# Reading a nanobody interface on a GntR-family regulator

The nanobody studied here covers a surface made of a helix, the loop that follows it and a short strand. The helix offers leucines and small side chains, with charged residues toward either end, while the loop and strand expose backbone groups for hydrogen bonding. This surface belongs to a GntR-family transcriptional regulator/aminotransferase from Pseudomonadota, and the sequence shown may be a single domain of it. Every structure and binding outcome described here is computed rather than measured.

Target sequence: MRDTLELQQGAMLAAAARYFPAATRVTRPAGGYFLWFEFPEQVDSLQVFQMALAQGISLAPGPIFSASQRFKNCARLNYGTPWDERSEQAMAMLGRIIASF

Starting nanobody (VHH): EVQLVESGGGVVQPGGSLRLSCAASGFTLSDSNNYWYRQAAGIERELIASIYTSGLAYYVDSVKGRFTISRDNSENTMYLQMNSLRAEDTGLYYCASLDIGGRREFSLTNKYWGQGTLVTVSS

In silico complex, binder last:
């Protein structure tokens, strides 16, 4: 079980390193099945969420984690499901969306 | 200056073996998540094997049981041992690294790629 989640986290990190802007910061929380991403400041993660959802991709944009809607350039991505080709393609699409800002 | 340099590519017959090397400088492989990708003609690079900071290894189904990723920390080099090679294994093989340094927070500026080494499997 833990080895599977470690492999899935590693796959998401590999995809993020491949497709996301280099200026992106990543936080690995102590628990849970997600990674926290801070994109370059111009990126509006609520718009990324809407654009990604139009492509069938779901993420948790940063503003939903604050009553004052902070974290406008942040998002939480979940790696708790098995990694496959669709996961890789979704990360590539996210990278294109993020780069459009 | 950070570099990843692949070597060991060549021409082999089906069923043959090759060992690819990826030598790193400017950062420590054992503090990184390390990867092998391959790219066949007309296709995007695909991840085929990973070795994480813990030493845990991952393989895609198409290479599982035939390929082995490993790392020699004293030489700051990782390897891909490829056995039972098939024609569909032909392509450019790239090593890549994400230097996370044991940190909970890091930047993707720490991602590095090699130049690629060609593997041709043909009779």
């Amino acid at each position: 079980m833990r080895d599977t989640l470690e492999l899935q986290q590693g796959a998401m990190l590999a995809a993020a390193a491949r497709y996301f802007p280099a200026a992106t910061r990543v936080t690995r929380p102590a628990g849970g099945y997600f990674l926290w991403f801070e994109f370059p400041e111009q990126v509006d993660s609520l718009q990324v969420f809407q654009m990604a959802l139009a492509q069938g991709i779901s993420l948790a944009p940063g503003p939903i984690f604050s009553a004052s809607q902070r974290f406008k350039n942040c998002a939480r991505l979940n790696y708790g499901t098995p990694w496959d080709e669709r996961s890789e393609q979704a990360m590539a699409m996210l990278g294109r969306i993020i780069a459009s800002f | 200056e950070v570099q990843l340099v692949e070597s060991g590519g060549g021409v082999v017959q089906p069923g043959g073996s090759l060992r690819l090397s990826c030598a790193a400088s400017g950062f420590t492989l054992s503090d990184s998540n390390n990867y092998w990708y391959r790219q066949a003609a007309g296709i995007e690079r695909e991840l085929i094997a990973s070795i994480y900071t813990s030493g845990l290894a991952y393989y895609v189904d198409s290479v599982k049981g035939r390929f082995t990723i490993s790392r020699d920390n004293s030489e700051n080099t990782m390897y891909l041992q490829m056995n039972s090679l098939r024609a569909e294994d032909t392509g450019l093989y790239y090593c890549a690294s994400l230097d996370i340094g044991g940190r909970r927070e890091f930047s993707l500026t720490n991602k590095y790629w090699g130049q690629g080494t060609l593997v041709t499997v043909s009779s």

Numbering is sequential along each chain and follows no antibody scheme. In the starting model, the binder's CDR1 and CDR2 face the target helix from D3 to A14, while CDR3 covers target L13 and A17 and runs alongside A22 to R28. All substitutions are in the binder. Each variant is built on, and compared with, the best design so far, called the baseline.

## 1. R104L/F106V

What happens when R104L/F106V puts two aliphatic side chains into CDR3?

Prediction: The pair is expected to hurt badly. In the baseline, both positions form backbone hydrogen bonds with the target strand, and the F106 ring rests against target L13, V26 and R28. The variant cannot be placed reliably on the target. Losing the ring is a plausible cause, but the two substitutions are not separated.

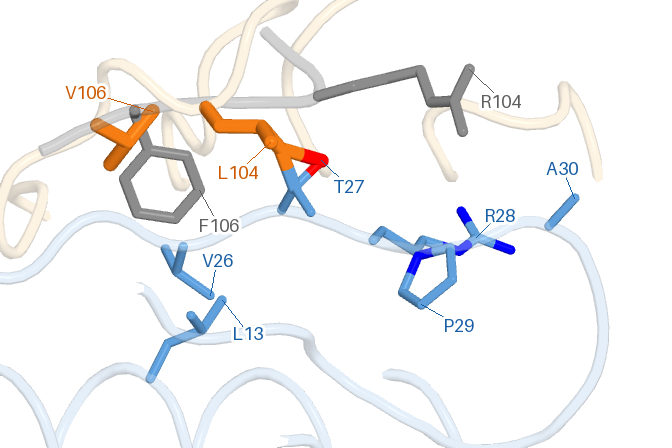
R104L/F106V near target L13, V26 and R28, with old side chains gray, new ones orange and target residues blue. The close-ups each come from a single predicted structure, whose polar contacts are dashed; a bond that most other predictions lack is treated as absent in the text.

## 2. I100L

Does moving a side-chain branch in CDR3, through I100L, matter?

Prediction: The variant comes out ahead. I100 only grazes target R28, whereas leucine settles against it, although binder K111 loses its hydrogen bond to the backbone of target A17. Leucine's shape may fit better along the arginine's long side chain. I100L joins the baseline.

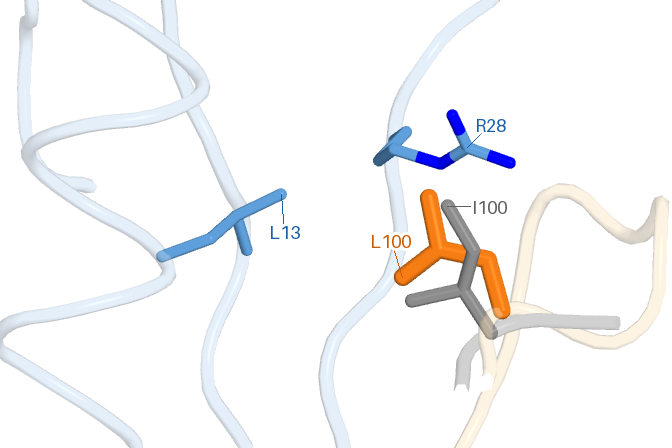
I100L beside target L13 and R28.

## 3. S54F

How does S54F, an aromatic ring in place of a CDR2 serine, fare?

Prediction: It is predicted to weaken binding greatly. S54 hydrogen-bonds to target E6, and with phenylalanine no dependable complex emerges. The ring cannot offer the carboxylate a hydrogen bond and may also be too bulky. S54 stays.

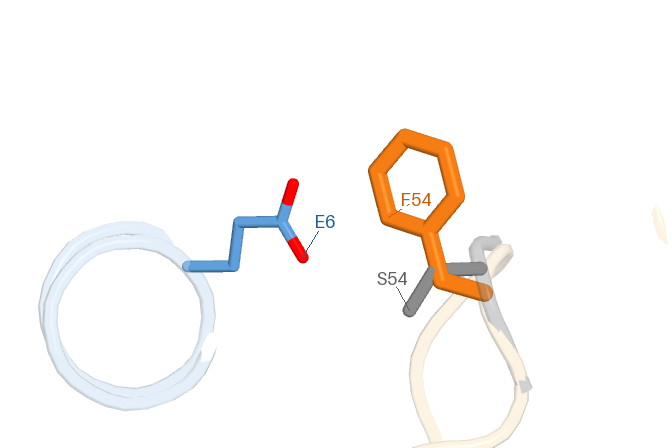
S54F beside target E6.

## 4. L98F

What follows when L98F enlarges a hydrophobic residue near the start of CDR3?

Prediction: The predicted effect is negative. L98 touches target L13, and phenylalanine reaches A17 as well. Binder Y35 and Y37 gain hydrogen bonds to the helix backbone, but binder L100 loses target R28, and the salt bridge from binder E44 shifts from target R18 to R96. The ring may be nudging the whole interface into a poorer fit despite the added contacts. L98 stays.

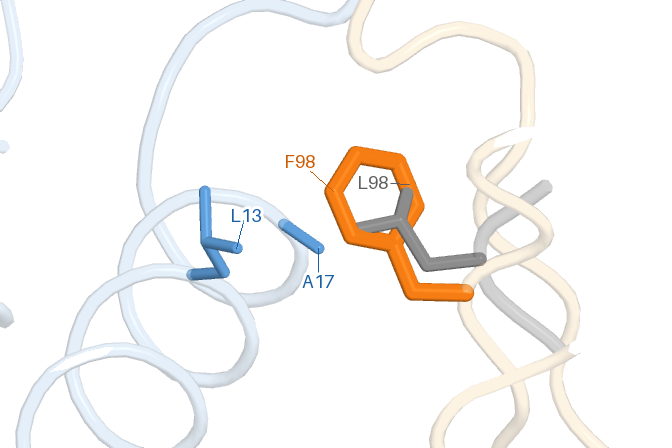
L98F with target L13 and A17.

## 5. R104Q/T109Y

What does R104Q/T109Y do by removing a charge and adding a ring in CDR3?

Prediction: The variant falls far behind. In the baseline, R104 and T109 bond backbone to backbone with target R28 and A22, respectively, and T109 also lies against A22. The variant's placement is uncertain. Tyrosine might crowd the target loop, though neither substitution can be blamed alone. Neither is kept.

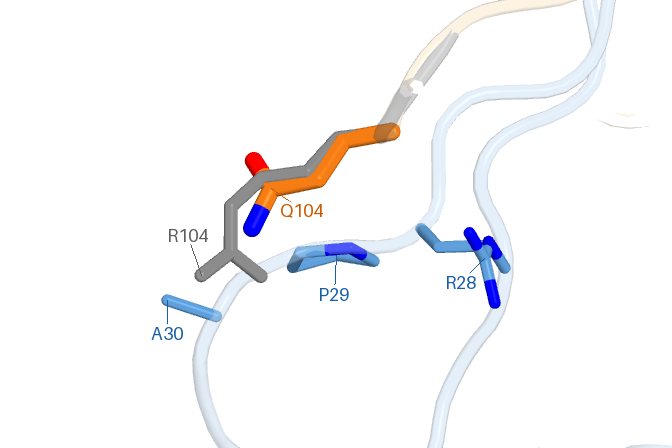
R104Q near target R28, P29 and A30.

## 6. Y58Q/T109S

How does Y58Q/T109S, with smaller polar residues in CDR2 and CDR3, compare?

Prediction: Together they are predicted to strengthen binding. Y58 has no consistent target contact in this baseline, while glutamine lies against target L7. Serine preserves both the contact and the backbone hydrogen bond with target A22, and binder L108 gains contact with target F20. Either substitution could be responsible, and both enter the baseline.

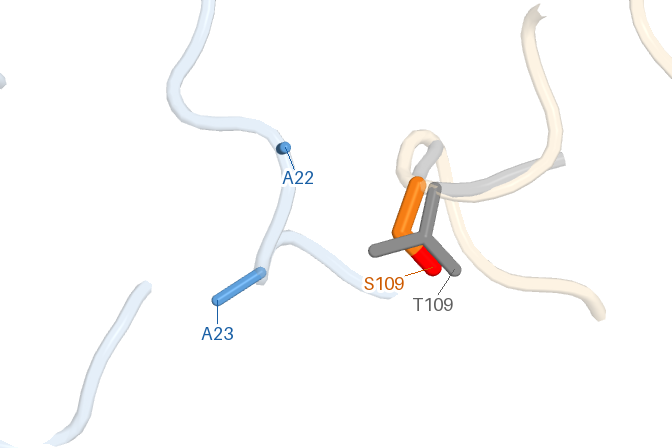
T109S beside target A22 and A23.

## 7. L98Y

What is the effect of L98Y, which brings a hydroxyl-bearing ring into CDR3?

Prediction: The predicted effect is strongly negative. L98 now only brushes target L13 and A17, and the tyrosine variant yields no trustworthy arrangement. Taken with L98F, this suggests that an aromatic ring fits poorly here, with the hydroxyl perhaps adding a burial cost. The baseline stands.

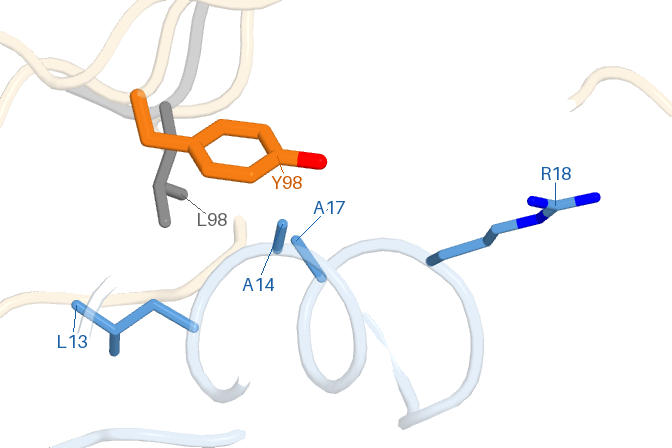
L98Y near target L13, A14, A17 and R18.

## 8. L56M/R104F

Where does L56M/R104F, with methionine in CDR2 and phenylalanine in CDR3, rank?

Prediction: It comes out far behind. Methionine touches target D3, E6 and L7, just as leucine does. F104 keeps the backbone bond to target R28 and trades arginine's contact with A30 for contacts with T27 and R28. These modest differences do not explain so large a drop. Both substitutions are discarded.

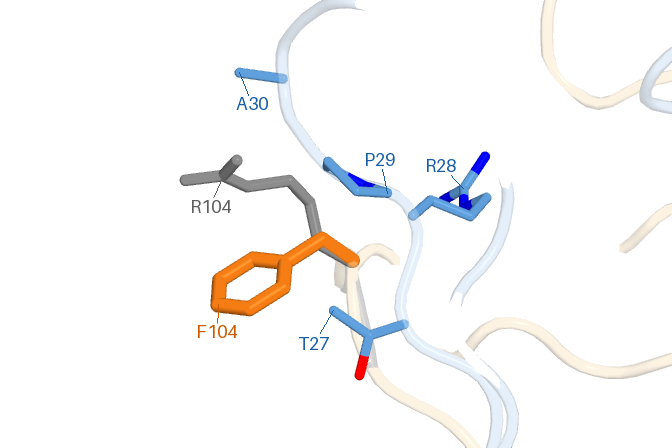
R104F alongside target T27 to A30.

## 9. N33T

Does N33T, an exchange of small polar residues in CDR1, make a difference?

Prediction: It is expected to hurt severely. N33 makes only glancing contact with target G10 and L13, yet the threonine variant has no well-defined position on the target. Direct contacts offer little explanation, so asparagine may instead support the binder's own loop structure. N33 stays.

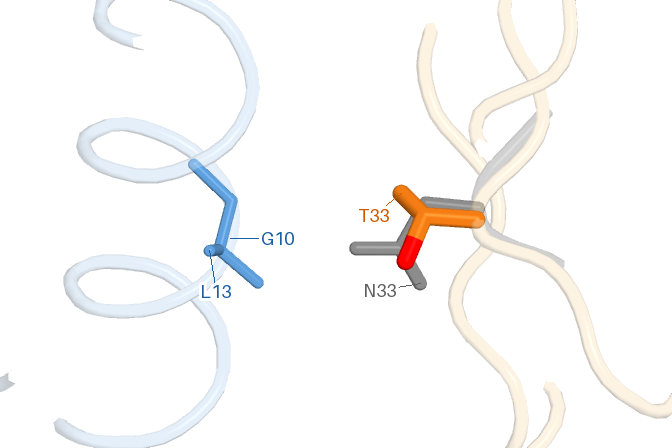
N33T near target G10 and L13.

## 10. K111T

What comes of K111T, which shortens and neutralizes a side chain late in CDR3?

Prediction: This substitution is expected to help. Lysine and threonine both rest against target A17, so the contacts leave the gain unexplained. One possibility is that a short, uncharged residue suits this small nonpolar spot next to the positive target R18. K111T is carried forward.

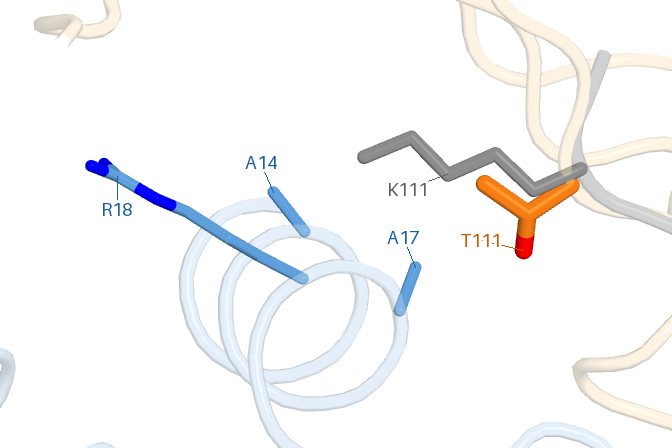
K111T with target A14, A17 and R18.

## 11. L108I

How does the design respond to L108I, a swap of isomers in CDR3?

Prediction: Binding is predicted to weaken sharply. L108 nestles among target A16, A17, F20, A22, T24 and V26, and its backbone bonds to that of T24. With isoleucine, the model finds no convincing complex. Branching nearer the backbone probably spoils the fit in this pocket, so leucine remains.

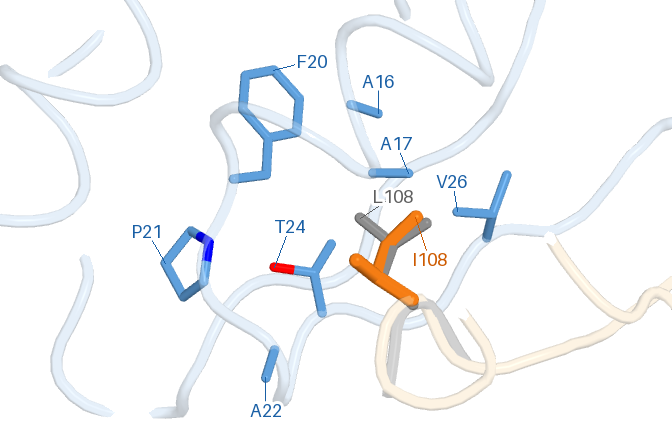
L108I among target A16, A17, F20, A22, T24 and V26.

## 12. A57R

What happens when A57R adds a long, positive side chain to CDR2?

Prediction: The variant comes out about level with the baseline. Alanine and arginine each just skim target L7, which suggests that the side chain points mostly away from the interface. A57 is retained.

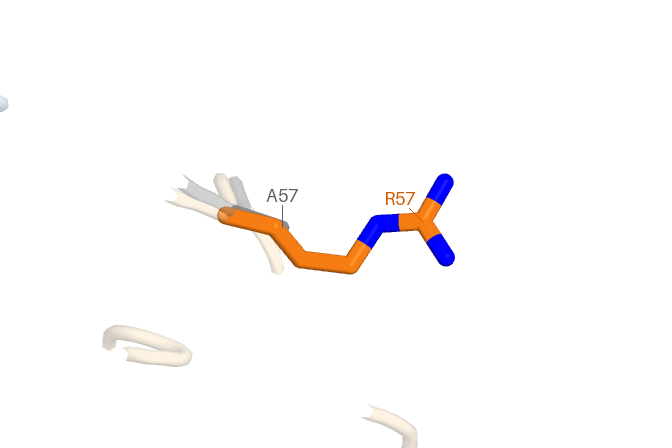
A57R, with no target residue near enough to be drawn.

## 13. Q58V

How does Q58V, a change from polar to hydrophobic in CDR2, turn out?

Prediction: It comes out behind. Valine touches target L7 as glutamine does, and binder Y52 even gains a contact with target E6 and a hydrogen bond to the L7 backbone. The contacts do not account for the loss, but a hydrophobic neighbour evidently does not always call for a hydrophobic partner. Q58 stays.

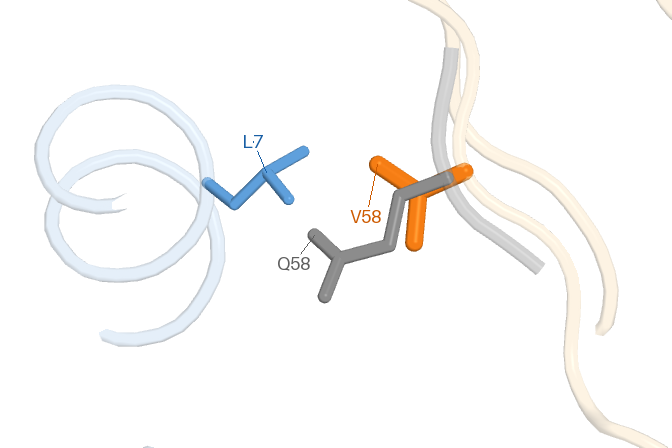
Q58V beside target L7.

## 14. Y52M

What does Y52M do by trading a CDR2 ring for a flexible chain?

Prediction: Predicted binding is essentially unchanged. Tyrosine lies against target L7 and G10, and methionine against E6 and G10. Either seems able to cover the flat patch that glycine leaves on the helix. The baseline keeps Y52.

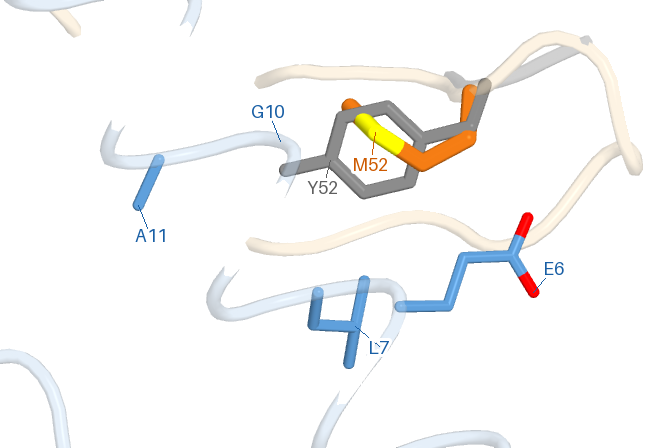
Y52M facing target E6, L7, G10 and A11.

## 15. L56E/F106L

What results from L56E/F106L, which adds an acid to CDR2 and removes a ring from CDR3?

Prediction: The predicted effect is large and negative. In the baseline, L56 contacts target D3, E6 and L7, and F106 contacts target L13, V26 and R28. The variant cannot be positioned with confidence. Glutamate may be repelled by D3 and E6, and leucine may underfill the ring's site, but their shares are unknown. Neither is adopted.

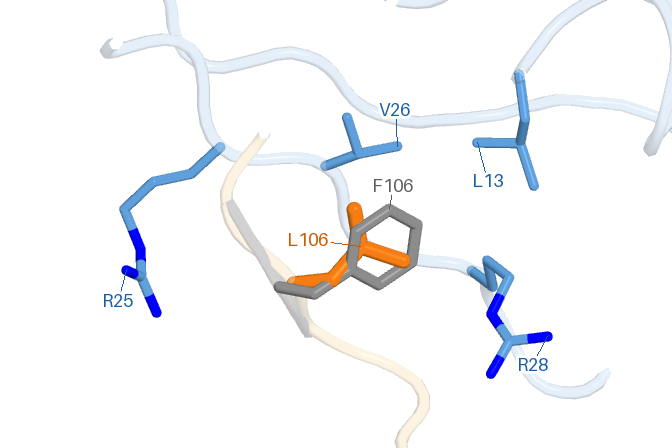
F106L with target L13, R25, V26 and R28.

## 16. L98Y/R103L

How does L98Y fare when paired with a second CDR3 substitution in L98Y/R103L?

Prediction: The pair lands far behind the baseline. L98 lightly touches target L13, and the R103 backbone hydrogen-bonds to target R28, while the variant gives no reliable binding geometry. L98Y alone is already very unfavorable in variant 7, so little can be inferred about R103L. The baseline is unchanged.

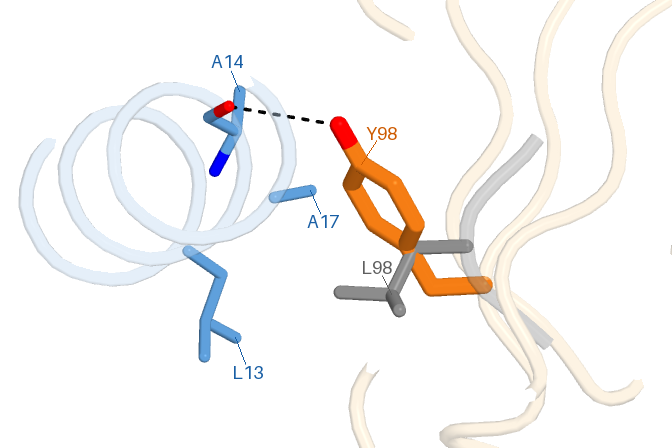
L98Y near target L13, A14 and A17.

## 17. Y35R/L108I

What is the outcome of Y35R/L108I, combining a CDR1 arginine with the CDR3 isomer swap?

Prediction: The combination is expected to hurt greatly. In the baseline, Y35 covers target A14 and L108 fills the pocket between helix and strand. After the substitutions, no credible complex is modelled. L108I could suffice to explain this, as variant 11 suggests, leaving the effect of Y35R open. Both are dropped.

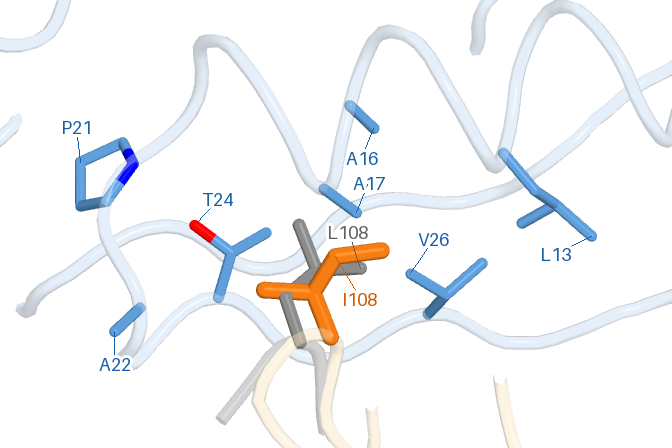
L108I among target L13, A16, A17, A22, T24 and V26.

## 18. R104E

What follows when R104E reverses a charge in CDR3?

Prediction: The predicted effect is roughly neutral. Glutamate keeps the same backbone-to-backbone hydrogen bond with target R28, an interaction that needs no particular side chain. A positive charge thus appears dispensable here, although that does not establish whether leucine, glutamine or phenylalanine would be tolerated alone. R104 stays.

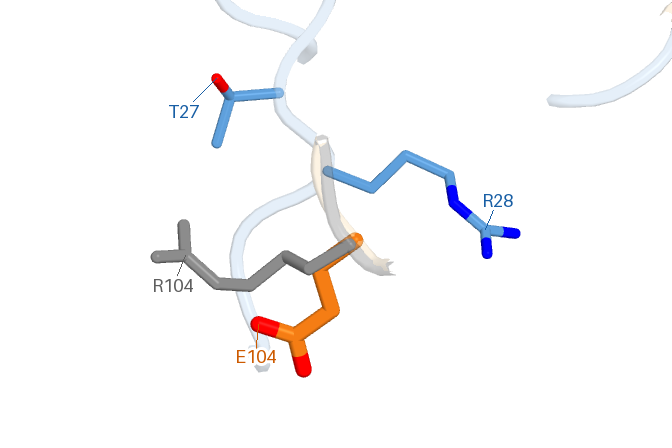
R104E beside target T27 and R28.

## The resulting design

The best design overall is variant 10, which carries Y58Q/I100L/T109S/K111T. It comes out far ahead of the starting nanobody in the prediction, and its interface is modelled with confidence.

Final sequence: EVQLVESGGGVVQPGGSLRLSCAASGFTLSDSNNYWYRQAAGIERELIASIYTSGLAQYVDSVKGRFTISRDNSENTMYLQMNSLRAEDTGLYYCASLDLGGRREFSLSNTYWGQGTLVTVSS

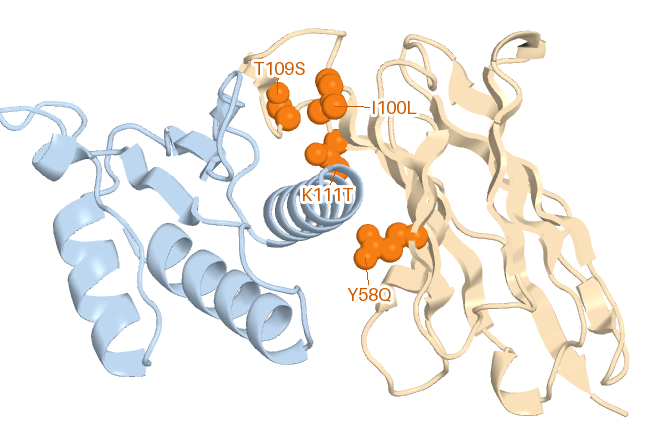
The whole final complex, with the target pale blue, the binder pale orange and the side chains of Y58Q/I100L/T109S/K111T as orange spheres.

## What this target wants from a binder

The predictions favor a CDR3 whose backbone, from positions 103 to 109, hydrogen-bonds along the target's loop and strand, with binder E105 forming a salt bridge to target R25. Hydrophobic side chains anchor this stretch. Leucine at 108 fills the pocket between helix and strand, where even isoleucine does poorly. Phenylalanine at 106 spans target L13, V26 and R28, although the evidence for keeping it comes from paired substitutions. Around these anchors, the preferred binder residues are leucine at 98 and 100, threonine at 111 and a small hydroxyl-bearing residue at 109.

Along the target helix, the favored binder keeps N33, places Y35 over target A14 and offers target E6 a small hydrogen-bond donor at 54. It meets target L7 with leucine at 56 and with glutamine, in preference to valine, at 58. There is some freedom at binder positions 52, 57 and 104, which accept methionine, arginine and glutamate, respectively.

The predictions argue against aromatic rings at binder positions 54 and 98, and against threonine at 33 or isoleucine at 108, however conservative those look. More tentatively, they discourage an acid at 56, a smaller side chain at 106 and a bulky one at 109.